User: The target is a DUF1320 domain-containing protein from Pasteurellaceae.

Target sequence: MYVTIDELTTAFARKTLVQLSNDEPTATEPNLTVLDTAIKVAEERIDAALRSRYTLPLTQVPTLISQHALTLARYWLYARRPETKMPETVKETYTQAVKELEQIANGKLHLGIAESAVEKSNDLLPDNSEYEVRATQRINTDGY

Starting nanobody, numbered sequentially along the chain: EVQLVESGGGLVQAGGSLRLSCVASGISISNSVMAWYRQPPGNERDWVATIVGRGSFYADSVKGRFTVSRDNAKNTLYLQMNSLEPEDTATYYCWDFELHIWGQGTLVTVSS

The predicted pose of the binder on its target:
């Protein structure tokens, strides 16, 4: 698990989650089943990107992965209701998250954790000694 | 050019079964988040099912009756619909989350 329902509800406005997770306009509470589905969809997308290079489940979840899970879950909540206007920032952050996941899948971006032995033979690895933590995970990433 | 083309719709009696197909061209769907949506006559599109990685997810109204799957070799997304009810009458669309594109839709009519 990369993110909890509590983390999702802390990260995004309650009113937005109530609106996106319910089909009835009069709902006053988030639909926890819908939120859980959004998280699980996000986690499966991340696992699909990681599966070729990492042993899953991850023993340590980098902050980058938890952040992507939040971004993808929010996107799915908007997409679940295709007639709802999606804010530009939701679409842009989703697109960026997918680009980074593909870079991880292709070995162009490393998480700084153990990879599967099969994939290590095919990649140039960055130096993963105690180089700057932010620089090790996301060199010069500023759009999120 | 990237296209999604749905097919397999038609008229079916309540309790019947139907399998929809969505053939993708111009892109591989193997790692994408793909979904089925439906638009009942006179209503907005509703989410039906999502497939991603090894996971399949369903709206409550179709859970247990519908199965989403894909054949990566044929680059095709499927929706198996069993125990059809009149309220399942809709135009069914496939959707690719990462390309933000819709297919043209295929009409399913379930008679009582």
């Amino acid at each position: 698990m990369y993110v909890t329902i509590d983390e999702l509800t802390t990260a995004f406005a309650r009113k937005t989650l109530v609106q996106l997770s319910n089909d009835e306009p009069t709902a006053t509470e988030p639909n926890l089943t819908v939120l859980d589905t959004a998280i699980k969809v996000a986690e499966e997308r991340i696992d699909a990107a990681l599966r070729s290079r990492y042993t899953l489940p991850l023993t340590q979840v980098p902050t980058l992965i938890s952040q992507h899970a939040l971004t993808l879950a929010r996107y799915w909540l908007y997409a679940r209701r295709p007639e709802t206007k999606m804010p530009e920032t939701v679409k842009e952050t989703y697109t960026q998250a997918v680009k980074e996941l593909e870079q991880i899948a292709n070995g162009k971006l490393h998480l700084g954790i153990a990879e599967s032995a099969v994939e290590k033979s095919n990649d140039l690895l960055p130096d993963n000694s105690e180089y700057e933590v932010r620089a090790t995970q996301r060199i010069n990433t500023d759009g999120y | 050019e990237v296209q999604l083309v749905e097919s397999g719709g038609g008229l079916v009696q309540a309790g019947g079964s139907l399998r929809l197909s969505c053939v993708a061209s111009g892109i591989s769907i193997s790692n994408s988040v793909m979904a089925w949506y439906r638009q009942p006559p006179g209503n907005e599109r509703d989410w039906v099912a999502t497939i991603v990685g090894r996971g399949s997810f369903y709206a409550d109204s179709v859970k247990g009756r519908f199965t989403v799957s894909r054949d990566n070799a044929k680059n095709t997304l499927y929706l198996q619909m069993n125990s059809l009810e009149p309220e399942d009458t809709a135009t069914y669309y496939c959707w690719d989350f990462e390309l933000h594109i819709w297919g043209q839709g295929t009409l399913v009519t379930v008679s009582s």

Advisor: All structures and outcomes here are computed predictions about the binding interface, not measurements.

User: Does p.Val52His, in the binder's CDR2, cost us anything in predicted binding?

Advisor: Yes, a great deal. Val52 lies against Val41, Glu44 and Arg45 on a target helix, whereas the histidine design cannot be placed reliably on the target. A larger, more polar ring probably fits poorly where a compact hydrophobic group sat. The starting sequence remains the template, the best design so far.

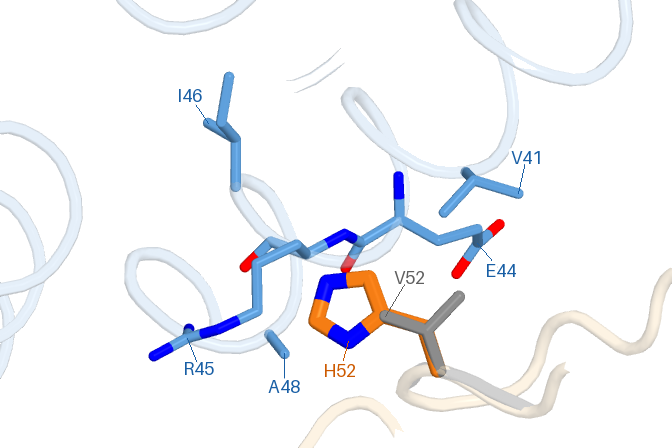
Here p.Val52His is overlaid on the earlier pose near target Val41, Glu44 and Arg45, with the old side chain gray, the new one orange and target residues blue. Each close-up shows one of several predicted models, with close polar atoms joined by dashes; a bond that most other predictions lack is treated as absent in the text.

User: Would p.Glu98Gln, in CDR3, be a gain or a loss?

Advisor: Neither, by the prediction. Glu98 forms a salt bridge with target Arg45 and rests on Tyr94 and Val98, but also lies near the target's negative Glu102. Glutamine gives up the bridge and only grazes Tyr94 and Val98. Relief from charge repulsion may offset those losses. The template is unchanged.

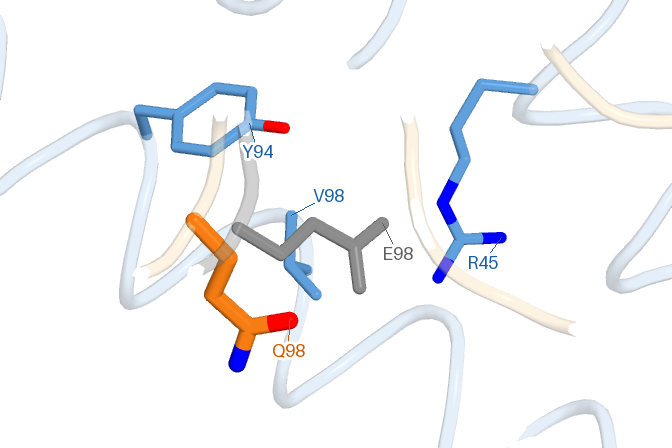
The p.Glu98Gln mutation is shown with target Arg45, Tyr94 and Val98.

User: How would you label p.Phe97Tyr with p.Glu98Asp, both in CDR3: gain, loss or neutral?

Advisor: A predicted gain. Tyr97 keeps phenylalanine's backbone hydrogen bond to target Tyr75 and its packing on Tyr75, Trp76 and Ala79, and adds a hydrogen bond to Trp76. The shorter Asp98 retains the Arg45 salt bridge, still near Glu102, and trades packing on Tyr94 and Val98 for a hydrogen bond to Tyr94. Binder Thr50 loses its packing on Val41. The new hydrogen bonds may explain the gain, though neither mutation can be credited alone. Both enter the template.

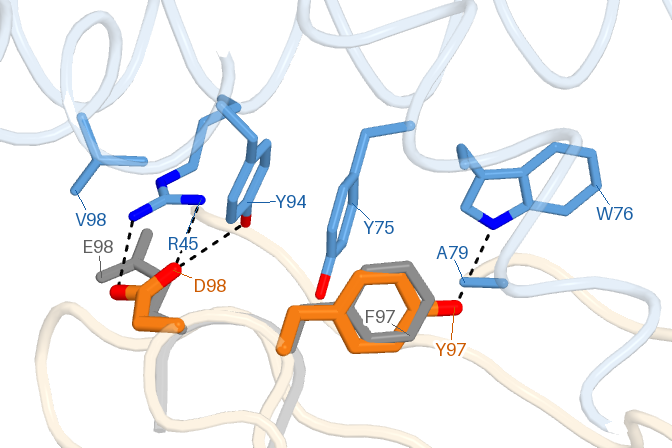
The p.Phe97Tyr and p.Glu98Asp mutations appear among target Arg45, Tyr75, Trp76, Ala79 and Tyr94.

User: Quick check on p.Phe57Ile in CDR2 plus p.His100Lys in CDR3: gain, loss or wash?

Advisor: A large predicted loss. In the template, Phe57 covers target Thr37, Lys40 and Val41, while His100 leans on Tyr75 and Lys91. The double mutant has no dependable binding pose. Isoleucine removes a broad ring, and lysine could repel Lys91, but this design cannot separate the two effects. Neither is kept.

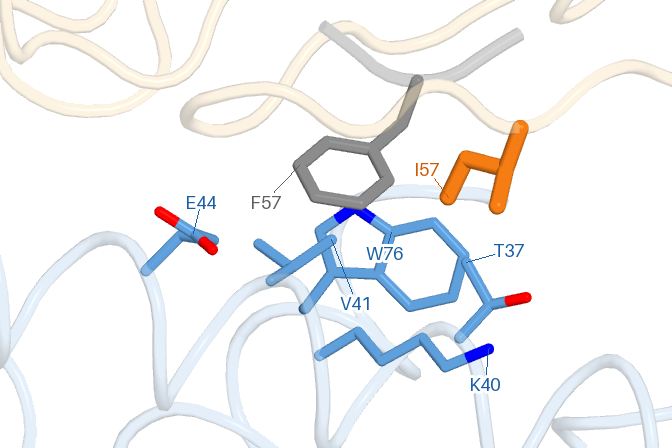
The p.Phe57Ile mutation is shown beside target Thr37, Lys40, Val41, Glu44 and Trp76.

User: Does p.Phe57Ile alone reduce the binder's affinity?

Advisor: Yes, predicted affinity falls sharply, and again the placement is uncertain. This mutation is therefore damaging without Lys100, whose own effect remains unknown. Hydrophobicity alone seems insufficient at position 57: a flat ring can probably span target Thr37, Lys40 and Val41 in a way that a branched chain cannot. Phe57 stays.

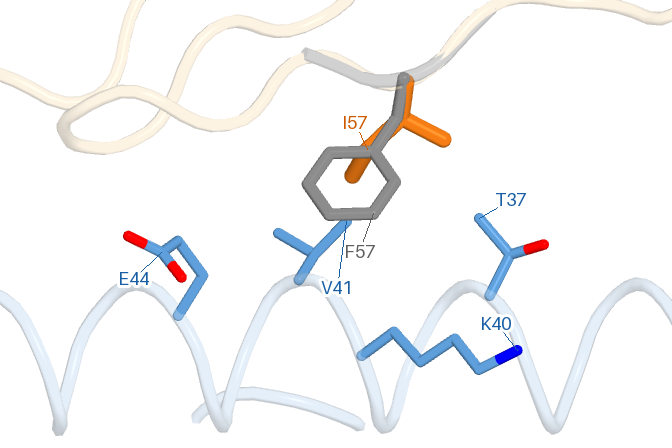
Overlaid on the earlier pose, p.Phe57Ile faces target Thr37, Lys40, Val41 and Glu44.

User: Is there a binding cost to p.Gly53Arg, in CDR2?

Advisor: Yes, a heavy one in the model. Gly53 only brushes target Glu44 and Ala48, yet with arginine there, no trustworthy pose emerges. Such slight contacts explain little. Glycine permits backbone angles that other residues disfavor, so it may help shape this loop. The template keeps it.

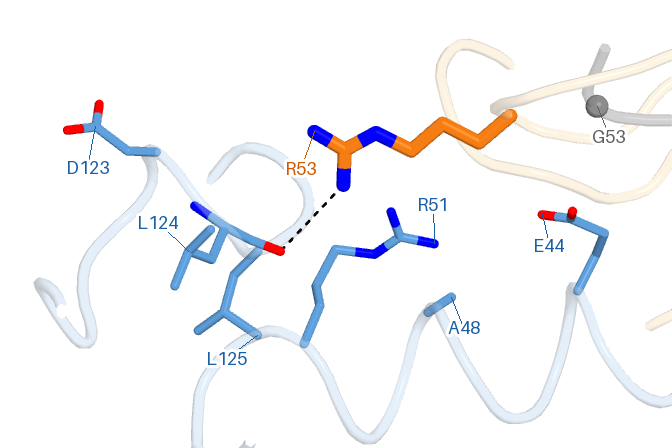
The p.Gly53Arg mutation is drawn with target residues including Glu44, Ala48 and Arg51.

User: Would p.His100Glu be a gain or a loss?

Advisor: A predicted gain. Histidine packs against target Tyr75 and Lys91. Glutamate gives up the packing on Tyr75, but stays against Lys91 and forms a salt bridge with it, so matching that positive charge is the likely benefit. Elsewhere, binder Phe57 picks up contact with target Glu44, while the binder's own Glu44, in the framework, comes near the like-charged target Glu83. Glu100 joins the template.

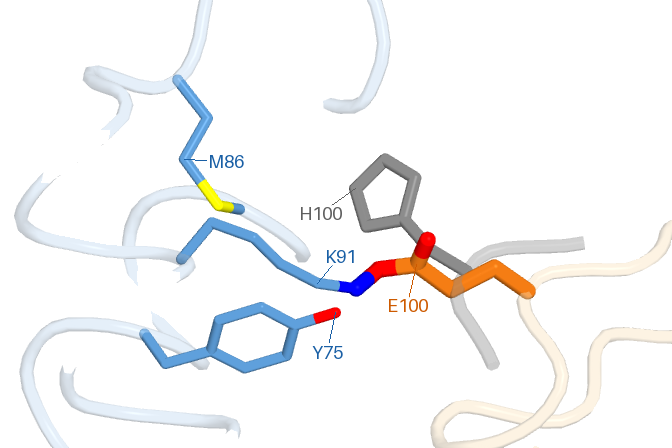
The p.His100Glu mutation is shown with target Tyr75, Met86 and Lys91.

User: Is p.Gly53Ser best labelled gain, loss or neutral?

Advisor: Loss, and the model makes it a large one. Where glycine sits lightly against target Glu44 and Ala48, even a small, uncharged serine leaves the complex without a reliable pose. Arginine's bulk and charge are thus unlikely to be the whole story, which supports the idea that the loop needs glycine's backbone freedom. Gly53 stays.

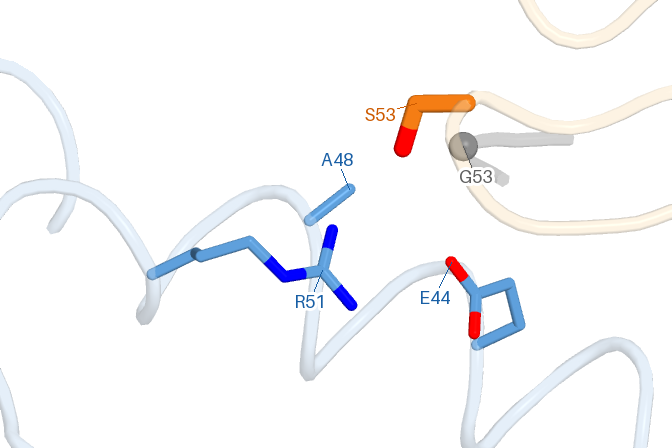
The p.Gly53Ser variant is superimposed on the earlier pose beside target Glu44, Ala48 and Arg51.

User: What about p.Val33Tyr, in CDR1: gain, loss or wash?

Advisor: Gain, the prediction says. Valine reaches only target Arg45, while tyrosine packs against Val41, Arg45 and Tyr94. The larger ring appears to fill space that valine leaves open, linking separate helical stretches of the target. Binder Glu44 also no longer sits close to target Glu83. Tyr33 is carried into the template.

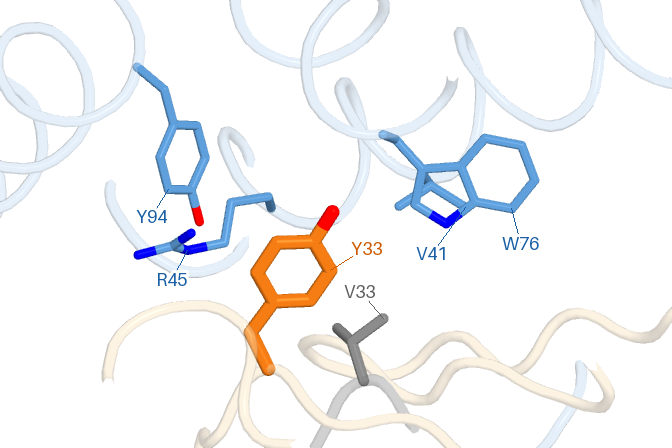
The p.Val33Tyr mutation appears among target Val41, Arg45, Trp76 and Tyr94.

User: Do p.Gly53Leu and p.Arg54Asn, together in CDR2, reduce affinity?

Advisor: Yes, modelled affinity drops steeply. Leu53 makes firmer contact with target Ala48 than glycine does, and binder Tyr37 gains contact with Arg80. However, Arg54's backbone hydrogen bond to target Glu44 and its packing on Arg51 give way to faint contacts from asparagine. Removing the positive charge beside Arg51 evidently does not compensate. Losing a backbone bond suggests a shifted loop, consistent with a need for Gly53, but either mutation could be responsible. Both are dropped.

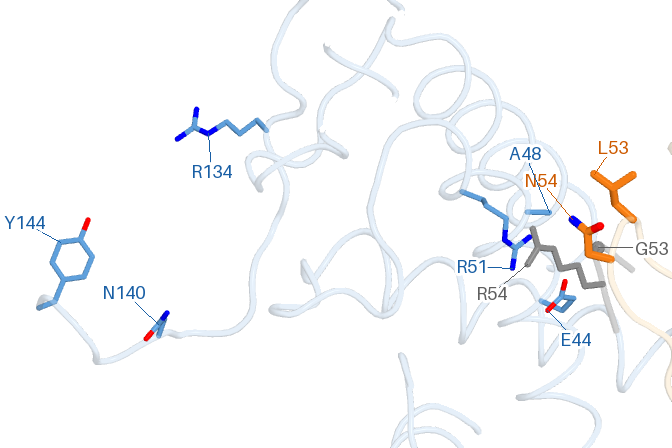
The p.Gly53Leu and p.Arg54Asn mutations are drawn with target residues including Glu44, Ala48 and Arg51.

User: Do we give up any binding with p.Tyr33Val plus p.Phe57Tyr?

Advisor: Yes, binding is predicted to weaken. Back at valine, position 33 loses target Val41 and Tyr94 and holds only Arg45. Tyr57 still covers target Lys40, Val41 and Glu44, but misses Thr37. Since introducing Tyr33 helps on its own, its removal is the likelier cause. The template stands.

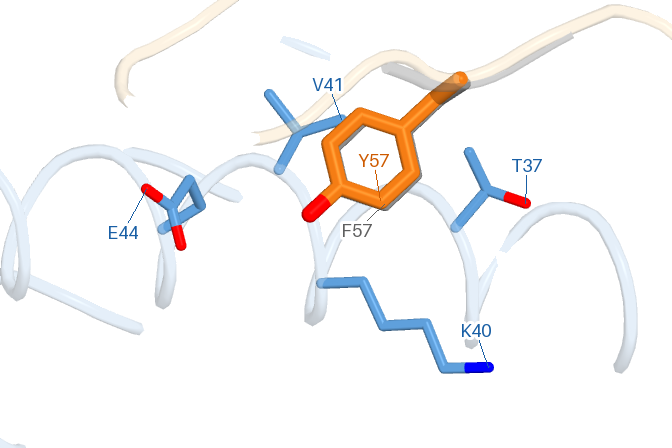
The p.Phe57Tyr mutation is shown against target Thr37, Lys40, Val41 and Glu44.

User: Would p.Tyr33Val paired with p.Ser56Thr, in CDR2, be a gain or a loss?

Advisor: A computed loss. Val33 again touches only target Arg45, and neither serine nor threonine at 56 makes lasting contact with the target. Binder Thr50 also loses its hydrogen bond to Trp76, and Tyr97 loses its backbone bond to Tyr75 and its packing on Ala79. The missing ring at 33 is the probable cause, though an indirect effect of Thr56 is possible. Neither is adopted.

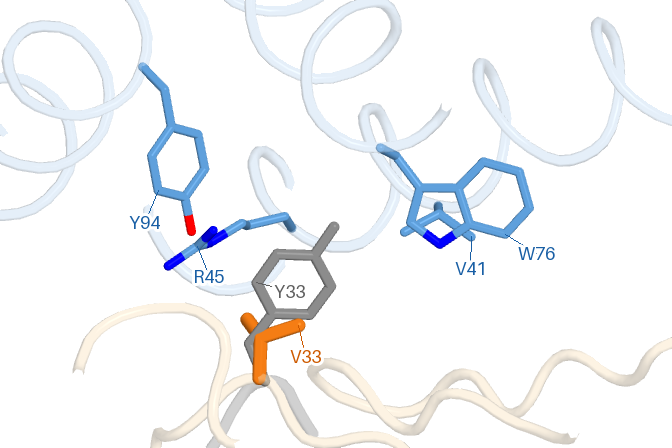
The p.Tyr33Val mutation is shown with target Val41, Arg45, Trp76 and Tyr94.

User: Label p.Phe57Tyr by itself: gain, loss or neutral?

Advisor: Neutral in the model. Tyrosine keeps the packing on target Lys40 and Val41, and losing contact with Thr37 and Glu44 carries no evident cost. Together with the isoleucine result, this suggests that the aromatic ring is what counts. It also points to Val33 as the problem when those two mutations are combined. The template retains Phe57.

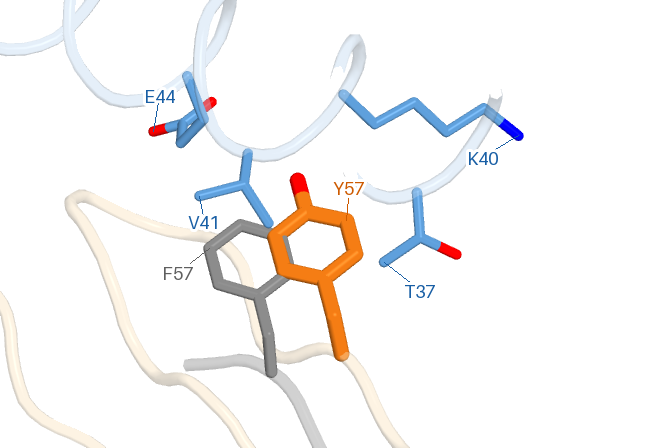
The single mutation p.Phe57Tyr is drawn with target Thr37, Lys40, Val41 and Glu44.

User: A quick check on p.Tyr33Leu with p.Asp98Asn: gain, loss or wash?

Advisor: A severe predicted loss. Tyrosine's packing on target Val41, Arg45 and Tyr94 shrinks to a glancing touch of leucine on Val41. Asn98 loses both the Arg45 salt bridge and the Tyr94 hydrogen bond. The two positions share these target residues, so weakening both may undo the whole patch. The charge alone cannot be blamed, especially as neutral Gln98 is tolerated in the starting design. The template is unchanged.

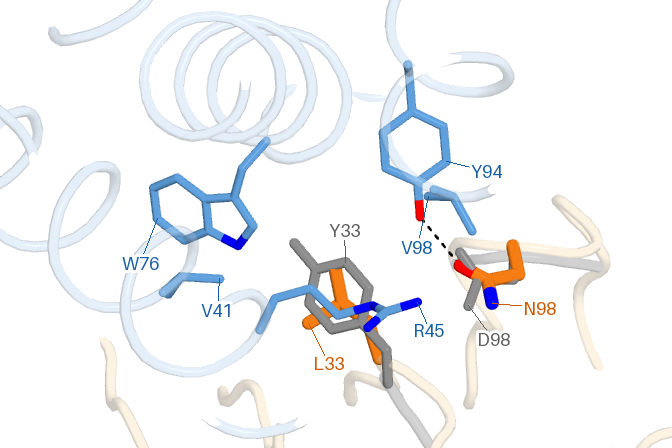
The p.Tyr33Leu and p.Asp98Asn mutations appear among target Val41, Arg45, Trp76, Tyr94 and Val98.

User: Does p.Val52Ile reduce affinity for the target?

Advisor: No, predicted affinity is about steady. Isoleucine maintains valine's packing on target Glu44 and Arg45, though not on Val41. Unlike histidine, it preserves the branched, nonpolar character, which probably suits the hydrocarbon portions of those charged side chains. The extra carbon brings no clear benefit, so Val52 stays.

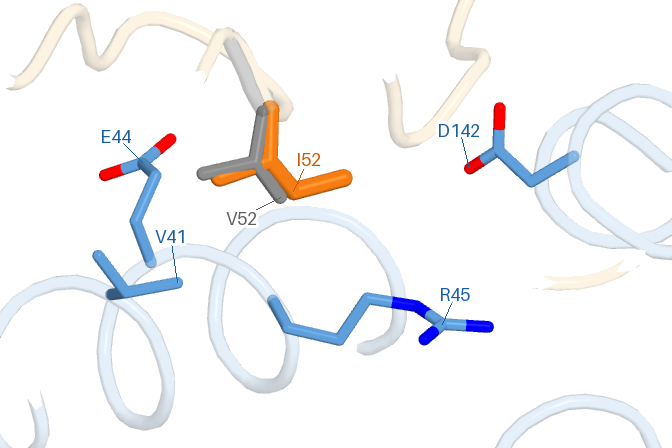
The p.Val52Ile mutation is shown near target Val41, Glu44 and Arg45.

User: Does p.Tyr33Phe with p.Ser56Thr cost us anything?

Advisor: No, modelled binding holds about level. Phenylalanine packs on target Val41, Arg45 and Tyr94 just as tyrosine does, and position 56 still has no stable contact. The ring at 33 therefore seems to matter more than its hydroxyl, and Thr56 looks harmless here. With no clear gain, the template keeps Tyr33 and Ser56.

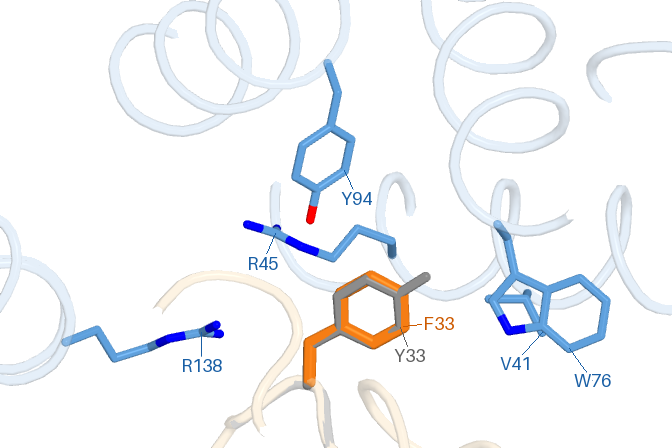
For p.Tyr33Phe, the old binder is overlaid on the new pose near target Val41, Arg45, Trp76 and Tyr94.

User: Would p.Tyr97Ala be a gain or a loss?

Advisor: A predicted loss. Tyr97 packs on target Tyr75, Trp76 and Ala79 and hydrogen-bonds to the first two, whereas alanine merely skims Tyr75 and Tyr94. Binder Tyr33 and Trp95 gain contact with Tyr75, but Tyr33 leaves Val41, and Glu100 loses a hydrogen bond it makes to Tyr75 in the template. The neighbors seem to rearrange around the gap without making up for the ring. Tyr97 stays.

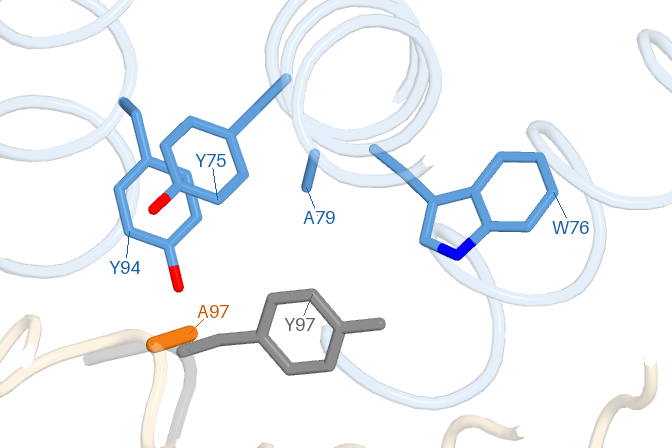
The p.Tyr97Ala mutation is drawn with target Tyr75, Trp76, Ala79 and Tyr94.

User: Which design comes out best overall?

Advisor: The template carrying p.Val33Tyr, p.Phe97Tyr, p.Glu98Asp and p.His100Glu. It is predicted to bind far better than the starting nanobody, with a confidently modelled interface.

Final sequence: EVQLVESGGGLVQAGGSLRLSCVASGISISNSYMAWYRQPPGNERDWVATIVGRGSFYADSVKGRFTVSRDNAKNTLYLQMNSLEPEDTATYYCWDYDLEIWGQGTLVTVSS

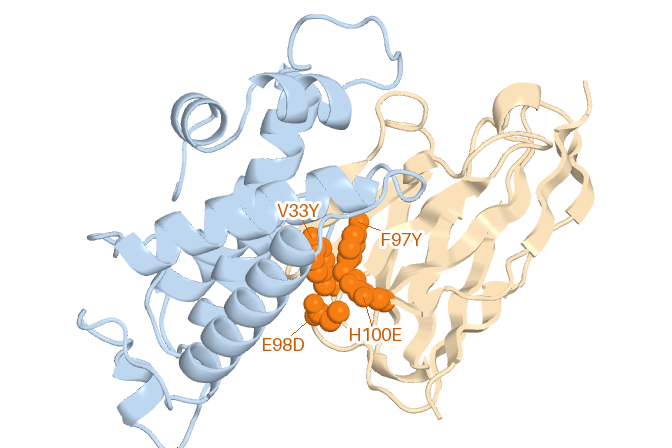
The whole final complex shows the target in pale blue, the binder in pale orange and the side chains that differ from the start as orange spheres.

User: What does this target want from a binder?

Advisor: The predictions favor aromatic rings at three binder positions on this largely helical surface: tyrosine or phenylalanine at 33, against target Val41, Arg45 and Tyr94; either ring at 57, over Lys40 and Val41; and tyrosine at 97, against Tyr75, Trp76 and Ala79. They favor Glu100 opposite target Lys91, and Asp98 opposite Arg45, although aspartate's benefit is seen only together with Tyr97.

In CDR2, they favor valine or isoleucine at 52 and glycine at 53, with Arg54 best left in place. Binder Tyr37, Glu44, Trp47, Thr50 and Trp102 also meet the target, around its Trp76 and Ala79 to Glu83, but their preferences are untested.

The predictions argue against replacing the rings with aliphatic side chains, putting histidine at 52, substituting Gly53, or weakening positions 33 and 98 together.